# Reading a nanobody interface on a Nocardioides enzyme

Target sequence: MTHTAPGPIAQVCWVVPDISASESFLATTLGVGAWTSMGEVRFGPDEATHRGAPADFTVLVSLAWAGDLQVELIQPLAGESLYAEFLAEHPAGGLHHVAIETEDVDASVAAAGLPVLSEGSMAGGLMRFAYLDGAAHGVPFVELLWLSEEMREIFATMRRG

Starting nanobody: DVQLVESGGGLVQPGGSLRLSCAYSGSISTVDLMDWYRQAPGKERELVAGILHLGFITADSTNYADSVKGRFTISRDSAKNTVYLQMNSLKPEDTAVYYCNANEYRGGDREDYWGQGTQVTVSS

In silico complex, binder last:
């Protein structure tokens, strides 16, 4: 319990070796379709850290929604990242993290009292994130996620509903 | 108000191609999300393809229904206020009325605009 209680789980993410194949599987098997490709997303030294060091990695990202829940697929392409480490240990892919929205990432990190494995910003500063370590205990990574109002509107537009 | 006008539909043989156009105009000079939907007789309207412009990404973001991936391509020409759907390798099951849609959620409200549709018929 802190300054602001964490929001509900807003996102689940699989890290996968073949993002197109996973999109098709989720669409045909679970009805999670209308995937929006964000294309290649690079995290550089100015955007993020990876295990305390300046980041330099690139991934593919796709988004869809299952009801209110955002479903994210990430395929690592280059560089060191939590995603690349995960895929090396799980070559077929798997559930990587859940995301919980927060109004203040720094405050939520402080309240959790857990090591931060990776943190940064995305989408030109419209989003902030921090990954907390849950994987060593059989719990997916937990992503603390802040969204600007503009990013919330972009996601609502993508969702179409 | 935003107005959407589809064109380019018609009759084509299986394996053929068509290019649909959606010209948009009105109070909005730029529309962030443009979609193509289709509705076949006796079926629900379904999303076919979408194109989204995001200021922080140099290329537009796109999506496709699984049934059309690799055969259909959505694109946008912002200078002409037009969105295109290139349909290749057409199959009889692609027969439908195709609708252009502009959608935006902003300021707590969803703005949702539809064209009148254009018929595509794929028949031998």
């Amino acid at each position: 319990m802190t300054h602001t209680a964490p929001g509900p789980i807003a996102q689940v993410c699989w890290v996968v070796p073949d993002i197109s194949a996973s999109e098709s599987f989720l669409a045909t098997t679970l009805g999670v379709g209308a995937w929006t490709s964000m294309g290649e997303v690079r995290f550089g030294p100015d955007e993020a850290t990876h295990r305390g060091a300046p980041a330099d990695f690139t991934v593919l990202v796709s988004l869809a929604w299952a009801g209110d829940l955002q479903v994210e697929l990430i395929q690592p392409l280059a560089g060191e990242s939590l995603y690349a480490e995960f895929l090396a240990e799980h070559p077929a892919g798997g559930l990587h993290h859940v995301a919980i929205e927060t109004e203040d990432v720094d405050a939520s990190v402080a309240a959790a009292g857990l090591p931060v494995l990776s943190e940064g910003s995305m989408a030109g500063g419209l989003m902030r994130f921090a990954y907390l370590d849950g994987a060593a205990h059989g719990v997916p990574f937990v992503e603390l996620l802040w969204l600007s109002e503009e990013m919330r509107e972009i996601f609502a537009t993508m969702r179409r509903g | 108000d935003v107005q959407l006008v589809e064109s380019g539909g018609g009759l084509v043989q299986p394996g053929g191609s068509l290019r649909l156009s959606c010209a948009y105009s009105g109070s909005i000079s730029t529309v962030d999300l443009m979609d193509w939907y289709r509705q076949a007789p006796g079926k629900e309207r379904e999303l076919v393809a979408g194109i989204l412009h995001l200021g922080f990404i140099t290329a537009d973001s796109t999506n496709y229904a699984d049934s059309v991936k690799g055969r259909f391509t959505i694109s946008r020409d912002s200078a002409k206020n037009t969105v295109y759907l290139q349909m290749n390798s057409l199959k009889p099951e692609d027969t439908a009325v195709y609708y252009c849609n502009a959608n935006e959620y902003r300021g707590g409200d969803r703005e949702d605009y539809w064209g009148q549709g254009t018929q595509v018929t794929v028949s031998s």

The target is a catechol 2,3-dioxygenase-like lactoylglutathione lyase family enzyme from Nocardioides, or possibly one domain of it. The site includes a helix near its C-terminus (Met151 to Met158), the tail containing Arg160, a strand around Ser37 and Met38, and a patch around Ala123 and Leu126.

All structures and all effects of sequence changes here are inferred by computation, not measured. Numbering runs sequentially along each chain and follows no antibody scheme. Replacements are always in the nanobody, and the residues they touch belong to the target. Each mutant is built on, and compared with, the best design so far, called the incumbent.

## The hydrophobic patch and the helix

Q: A mutant has glutamine in place of Phe56, valine in place of Ile57, glutamate in place of Tyr105 and lysine in place of Arg106. Phe56 rests on the target's Met38, Ala123, Leu126 and Met151, and Ile57 on Met38. Tyr105 lies against Glu153 and Ala156, its backbone hydrogen-bonding to Thr157, while Arg106 grazes Glu153. Does predicted binding improve?

A: No, it declines sharply, and no reliable pose emerges. Glutamine may suit the hydrophobic patch poorly, and glutamate may repel Glu153, but neither is tested alone.

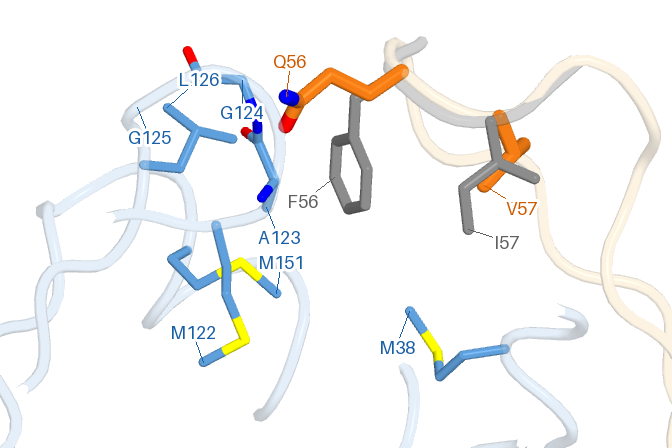
Glutamine in place of Phe56 and valine in place of Ile57, overlaid on the earlier pose near the target's Met38, Leu126 and Met151, with old side chains gray, new ones orange and target residues blue. Throughout, dashed lines are the polar contacts of just the one model drawn; some don't hold up in repeat predictions, and the text doesn't count them.

Q: Take valine in place of Leu54, threonine in place of Tyr105, and tyrosine in place of both Arg106 and Gly108. Leu54 touches the target's Met38 and Ile154, Tyr105 and Arg106 sit by the helix, and Gly108 has no steady partner. Which way does predicted affinity shift?

A: Downward. Val54 reaches only Ile154, Thr105 only Thr157, and neither tyrosine finds a partner. The nanobody's Asn63 gains contacts, but its Ser61 and Asp66 lose hydrogen bonds, and its Asp35 stops packing against the target's Arg160. The smaller side chains at 54 and 105 may cover too little surface.

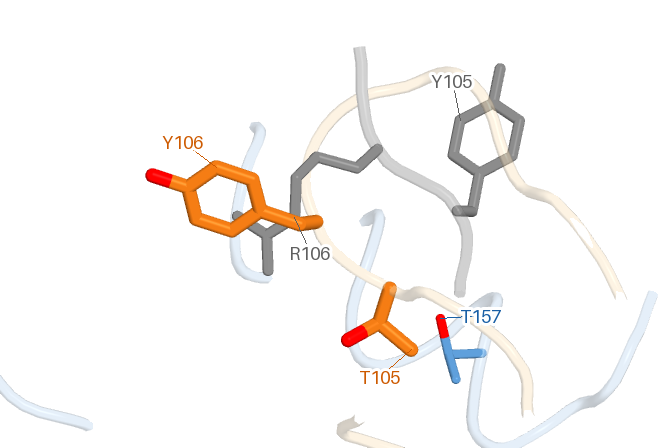
Threonine in place of Tyr105 and tyrosine in place of Arg106 near the target's Thr157, with the old binder overlaid on the new pose.

Q: Assume phenylalanine in place of Leu33, which lies against the target's Thr157 and Arg160. Is binding predicted to drop?

A: Yes, it is. Phe33 keeps both partners and adds Met158, and the framework gains some packing. However, the nanobody's Asp35, Leu52 and Leu54 lose their packing on the target's Arg160, Met158 and Met38, respectively. The larger ring probably gains its contact at its neighbours' expense.

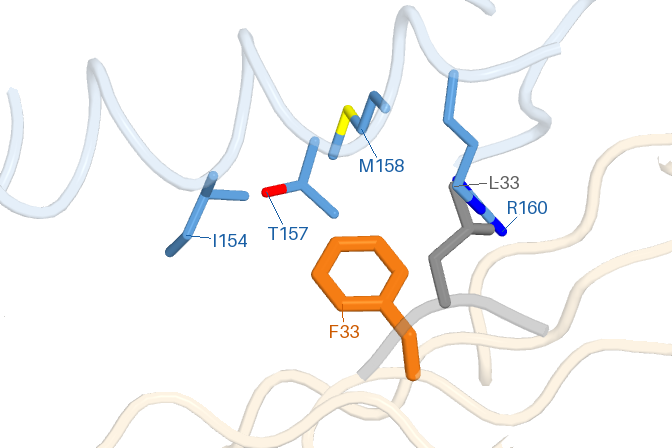
Phenylalanine in place of Leu33, with the target's Ile154, Thr157, Met158 and Arg160.

Q: Consider arginine in place of Gly50, methionine in place of Phe56, phenylalanine in place of Tyr105 and glutamine in place of Gly108. Gly50 just brushes the target's Arg160, Phe56 covers the hydrophobic patch, Tyr105 lines the helix, and Gly108 is free. Is predicted binding tighter, looser or the same?

A: Much looser, with no convincing pose. Arg50 would bring bulk and positive charge close to Arg160, which could be enough. The replacements at 56 and 105 are chemically milder, but cannot be judged separately.

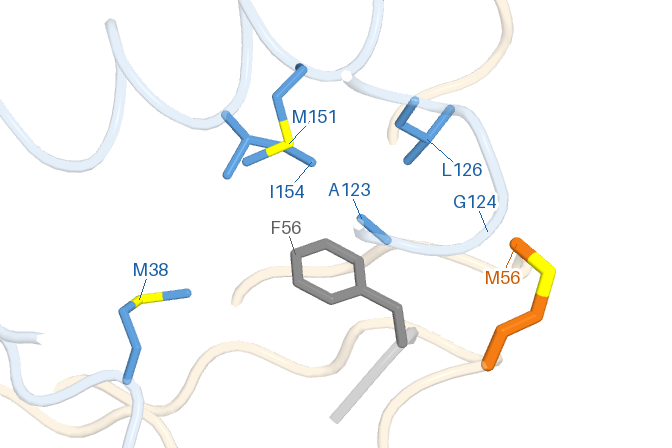
Methionine in place of Phe56, with the target's Met38, Ala123, Leu126, Met151 and Ile154.

## Around the target's Glu153 and Arg160

Q: Try tyrosine in place of Asp35, histidine in place of Tyr105, aspartate in place of Gly107 and arginine in place of Gly108. Asp35 forms a salt bridge with the target's Arg160, Tyr105 lines the helix, the Gly107 backbone hydrogen-bonds to Glu153, and Gly108 has no partner. Would you expect this to help engagement?

A: No, it should hinder it severely, and the complex cannot be modelled with confidence. Tyrosine cannot form the salt bridge, and Asp107 would put one acid beside another. Either could contribute.

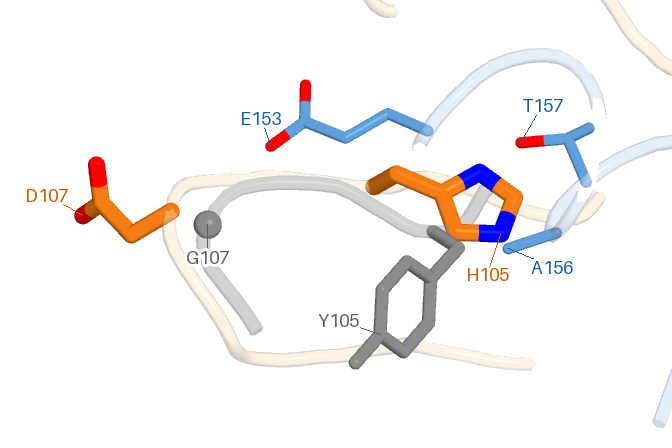
Histidine in place of Tyr105 and aspartate in place of Gly107, overlaid on the earlier pose beside the target's Glu153, Ala156 and Thr157.

Q: This mutant has valine in place of Leu54, lysine in place of both Arg106 and Arg110, and arginine in place of Gly107. Leu54 touches the target's Met38 and Ile154, and residues 106 and 107 adjoin Glu153. Arg110 hydrogen-bonds to the Ala156 backbone and lies against Arg160 and Gly161. True or false: predicted affinity goes up.

A: False; it falls steeply, leaving no dependable pose. Arginine might look attractive near Glu153, but Gly107 binds through its backbone and may need glycine's small size. The other replacements could matter as much.

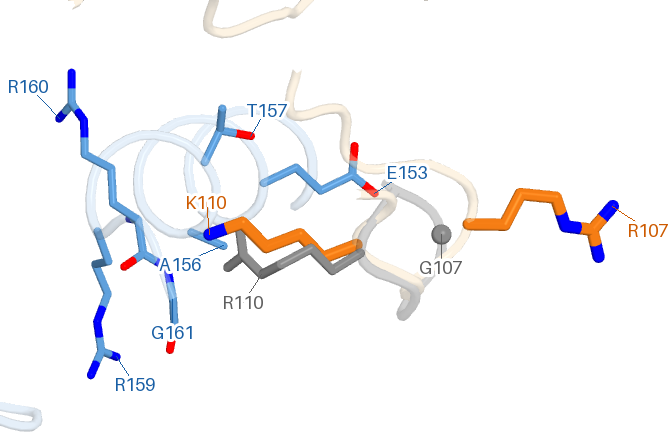
Lysine in place of Arg110 and arginine in place of Gly107, with the target's Glu153, Ala156, Thr157 and Arg160.

Q: The only replacement is tyrosine in place of Arg110, which holds the target's Ala156 backbone and touches Arg160 and Gly161. Does predicted binding improve on the incumbent?

A: No, it declines. Tyr110 makes no steady contact. Arginine's long reach and hydrogen-bond donors probably suit the exposed backbone at the end of the helix better than a rigid ring does.

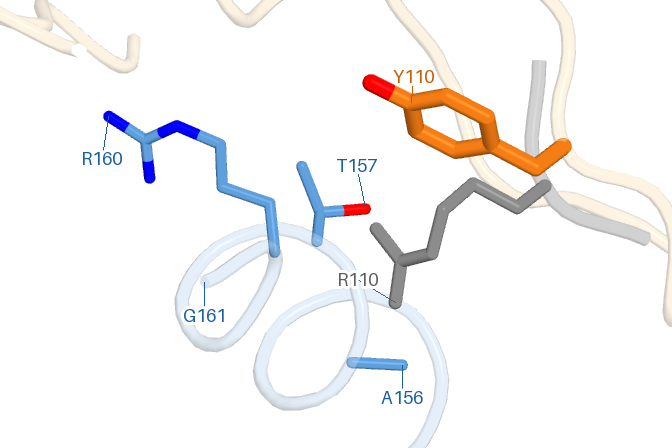
Tyrosine in place of Arg110, with the target's Ala156, Thr157, Arg160 and Gly161.

## Along CDR1 and CDR2

Q: Put serine in place of Gly55, a CDR2 residue with no steady target contact. In which direction does affinity move?

A: Neither; it is predicted to stay about the same. Ser55 also finds no partner, and although the neighbouring Phe56 slips off the target's Met38, that seems to cost little. Gly55 stays.

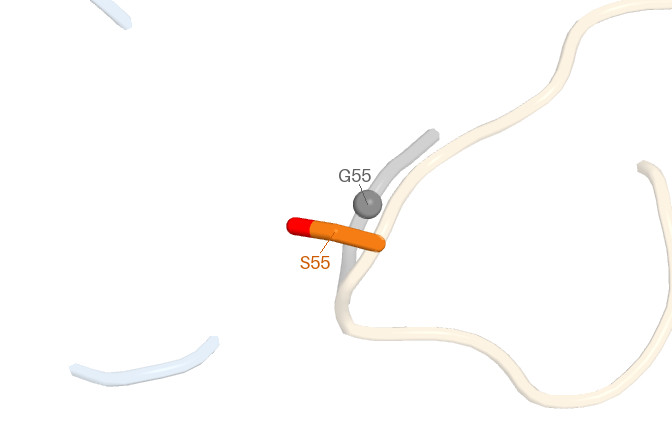
Serine in place of Gly55, with no target residue close enough to draw.

Q: Assume proline in place of Asp32, a CDR1 residue that makes no lasting contact. Is binding predicted to drop?

A: No, it is predicted to rise, and this mutant becomes the incumbent. Pro32 has no steady partner either, so contacts do not explain the gain. Proline restricts the backbone and might steady the loop that presents Leu33 and Asp35.

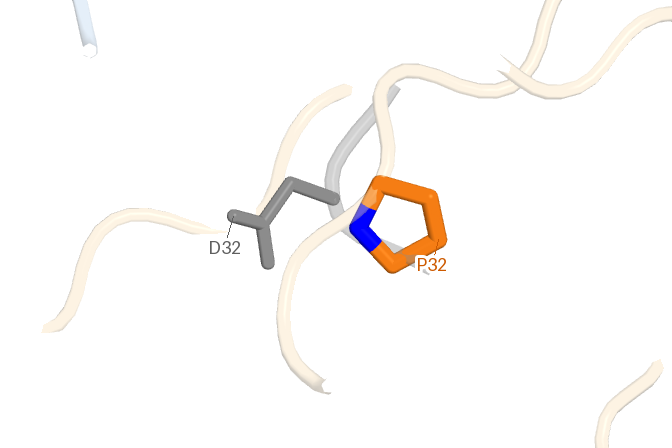
Proline in place of Asp32, with no target residue within drawing range.

Q: With Pro32 carried forward, take phenylalanine in place of Leu33, leucine in place of Ile57, and lysine in place of both Arg106 and Arg110. Leu33 touches the target's Thr157 and Arg160, Ile57 now only skims Met38, Arg106 skims Glu153, and Arg110 holds Ala156 and Arg160. Tighter, looser or the same?

A: Looser, by prediction. Phe33 meets Ile154, Thr157 and Met158 but leaves Arg160, Leu57 settles on Met38, and neither lysine makes steady contact. The nanobody's Asp35 loses packing on Arg160, and its Asp66 a hydrogen bond to the target's Ser24. Keeping the positive charge at 110 apparently does not preserve arginine's hold.

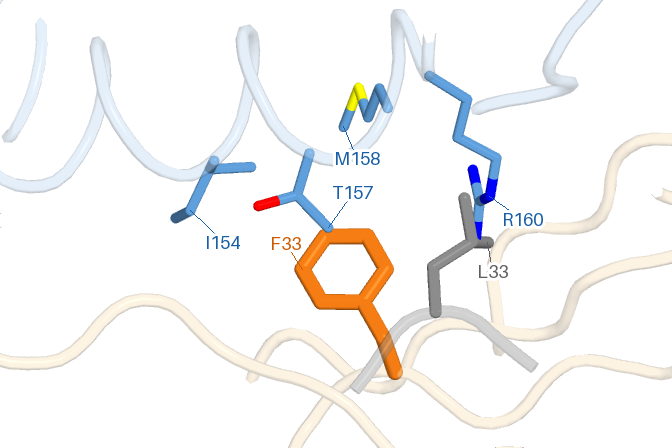
Phenylalanine in place of Leu33, beside the target's Ile154, Thr157, Met158 and Arg160.

Q: Combine phenylalanine in place of both Leu33 and Ile57, valine in place of Asn103 and leucine in place of Glu104. Leu33 rests on the target's Thr157 and Arg160, Ile57 brushes Met38, and Asn103 and Glu104 brush Thr157. Would you expect this to help?

A: No, it should hinder engagement greatly, and no trustworthy pose appears. More hydrophobic surface need not fit better. Phe33 is a suspect, though four simultaneous replacements leave the cause open.

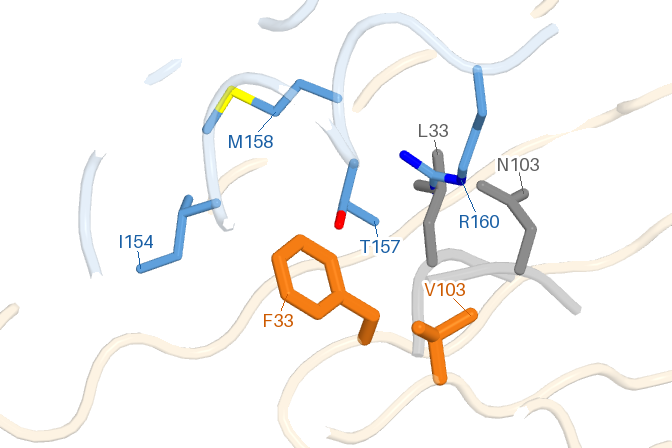
Phenylalanine in place of Leu33 and valine in place of Asn103, with the target's Ile154, Thr157, Met158 and Arg160.

Q: Now phenylalanine in place of Leu33 is the sole replacement in the Pro32 incumbent, where the leucine touches the target's Thr157 and Arg160. True or false: this boosts predicted affinity.

A: False; it drops heavily, with no credible pose. The same replacement costs less beside Asp32, so perhaps a stiffer loop has more trouble accommodating the ring.

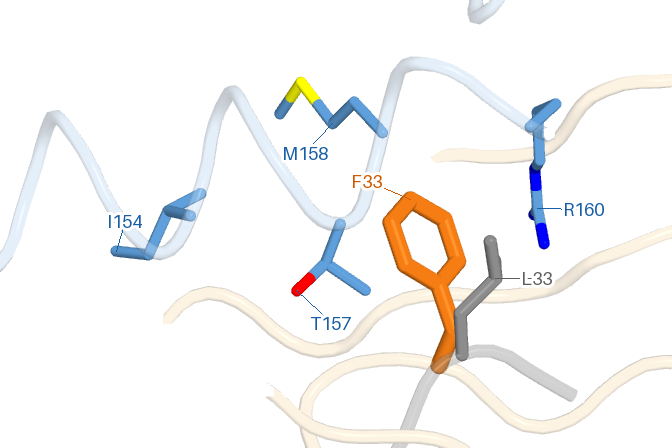
Phenylalanine in place of Leu33, near the target's Ile154, Thr157, Met158 and Arg160.

Q: Take isoleucine in place of Thr58, which has no steady partner on the target. Does predicted binding improve?

A: No, it is on a par, and the incumbent keeps Thr58. Ile58 makes no lasting contact either, which probably explains why the change in polarity matters so little.

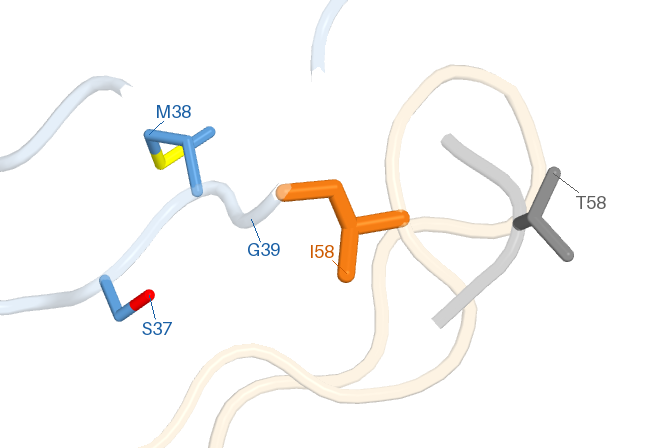
Isoleucine in place of Thr58, near the target's Ser37, Met38 and Gly39.

## CDR2 and CDR3 together

Q: A mutant has phenylalanine in place of Leu54, asparagine in place of Phe56, aspartate in place of Glu104 and leucine in place of Arg110. Leu54 touches the target's Met38 and Ile154, and Phe56 its Ala123, Leu126 and Met151. Glu104 grazes Thr157, and Arg110 holds Ala156 and Arg160. Which way does predicted affinity shift?

A: Far downward, and no pose is dependable. Asparagine is small and polar for the hydrophobic patch, and leucine has no side-chain donor for Ala156, so two anchors may be failing together.

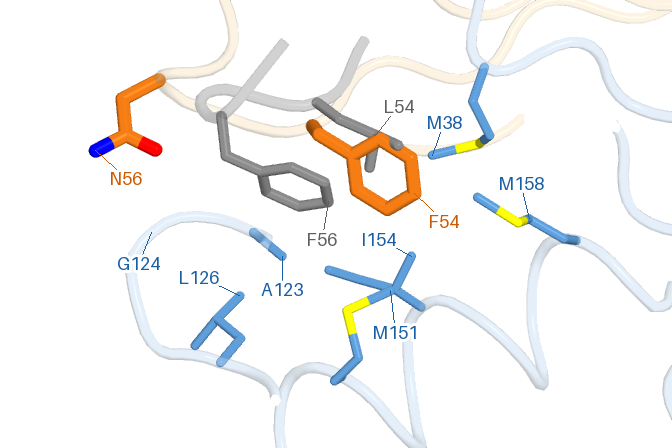
Asparagine in place of Phe56 and phenylalanine in place of Leu54, overlaid on the earlier pose near the target's Met38, Leu126, Met151 and Ile154.

Q: Assume proline in place of Ile57, lysine in place of Tyr105, glutamate in place of Arg106 and isoleucine in place of Arg110. Ile57 skims the target's Met38 and Arg106 its Glu153. Tyr105 engages Ala156 and Thr157, and Arg110 engages Ala156 and Arg160. Is binding predicted to drop?

A: Yes, by a wide margin. Lys105 touches only Glu153, and the other three make no steady contact. The nanobody's Ser61, Asp66 and Gly107 also lose hydrogen bonds, suggesting that the disturbance spreads across the interface.

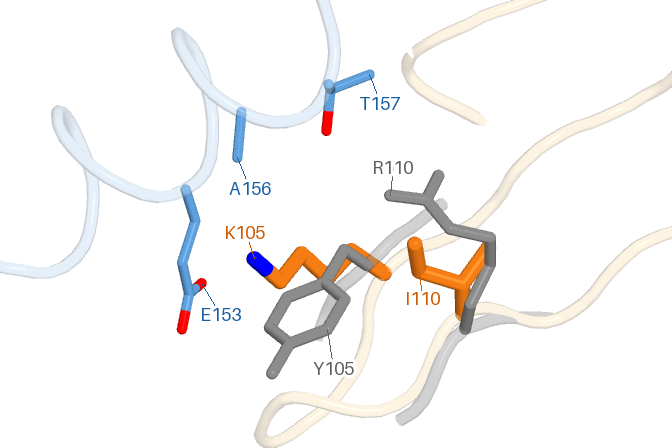
Lysine in place of Tyr105 and isoleucine in place of Arg110 by the target's Glu153, Ala156 and Thr157, with the old binder overlaid on the new pose.

Q: Combine serine in place of Gly55, isoleucine in place of Thr58, arginine in place of Asp109 and tyrosine in place of Glu111. None of the four old residues touches the target steadily. Is predicted binding tighter, looser or the same?

A: Tighter, and this mutant becomes the incumbent. The new residues have no steady partners either, so contacts offer no explanation. Ser55 and Ile58 each make little difference alone, which hints at a benefit from replacing the two acids flanking Arg110. That pair is never isolated, however, and the four may act jointly.

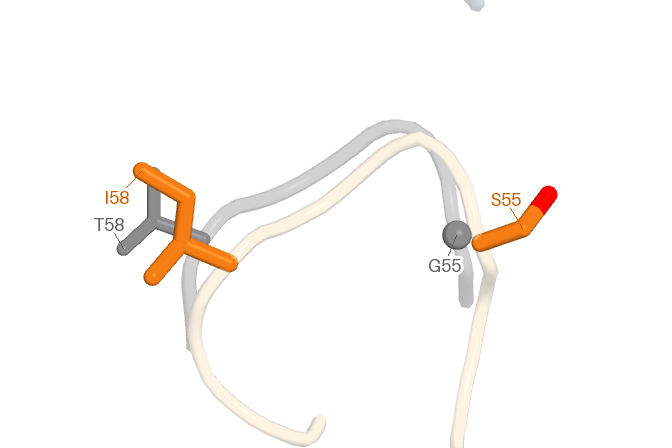
Serine in place of Gly55 and isoleucine in place of Thr58, with no target residue near enough to draw.

## What this target wants

The best design overall carries Pro32, Ser55, Ile58, Arg109 and Tyr111. It is predicted to bind better than the start, with moderate confidence in the modelled interface.

Final nanobody: DVQLVESGGGLVQPGGSLRLSCAYSGSISTVPLMDWYRQAPGKERELVAGILHLSFIIADSTNYADSVKGRFTISRDSAKNTVYLQMNSLKPEDTAVYYCNANEYRGGRRYDYWGQGTQVTVSS

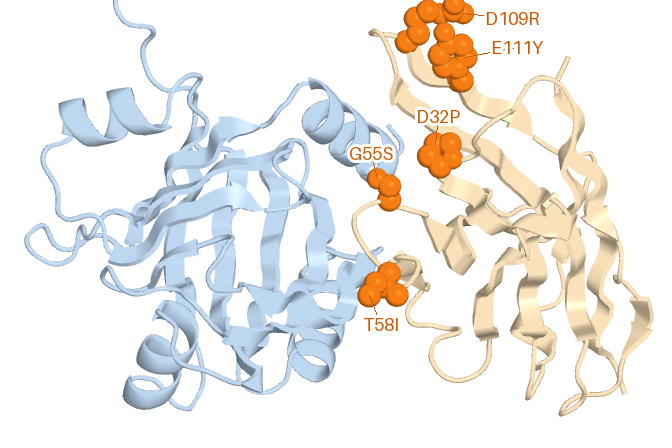
The whole final complex, with the target pale blue, the nanobody pale orange and side chains that differ from the start as orange spheres.

The predictions favor keeping the side chains that already touch the target. The clearest cases are leucine at 33, against the target's Thr157 and Arg160, and arginine at 110, reaching the Ala156 backbone. Both fare worse when replaced alone by an aromatic residue.

Evidence for the other positions comes from combined replacements or modelled contacts alone. It favors hydrophobic Leu52, Leu54, Phe56 and Ile57 over the target's Met158, Ile154, Leu126, Met151 and Met38, and an acid at 35 for Arg160. In CDR3 it favors Tyr105 and a small Gly107 along the helix. In the framework, Ser61 and Thr62 hydrogen-bond to the target's Ser37, Asn63 to its Arg160, and Lys69 pairs with its Glu23.

Avoid phenylalanine at 33 and giving up arginine at 110, and be wary of polar residues at 56 or added charge at 50 and 107. The predicted gains come from positions without steady target contact: proline at 32 and the combined replacements in CDR2 and CDR3.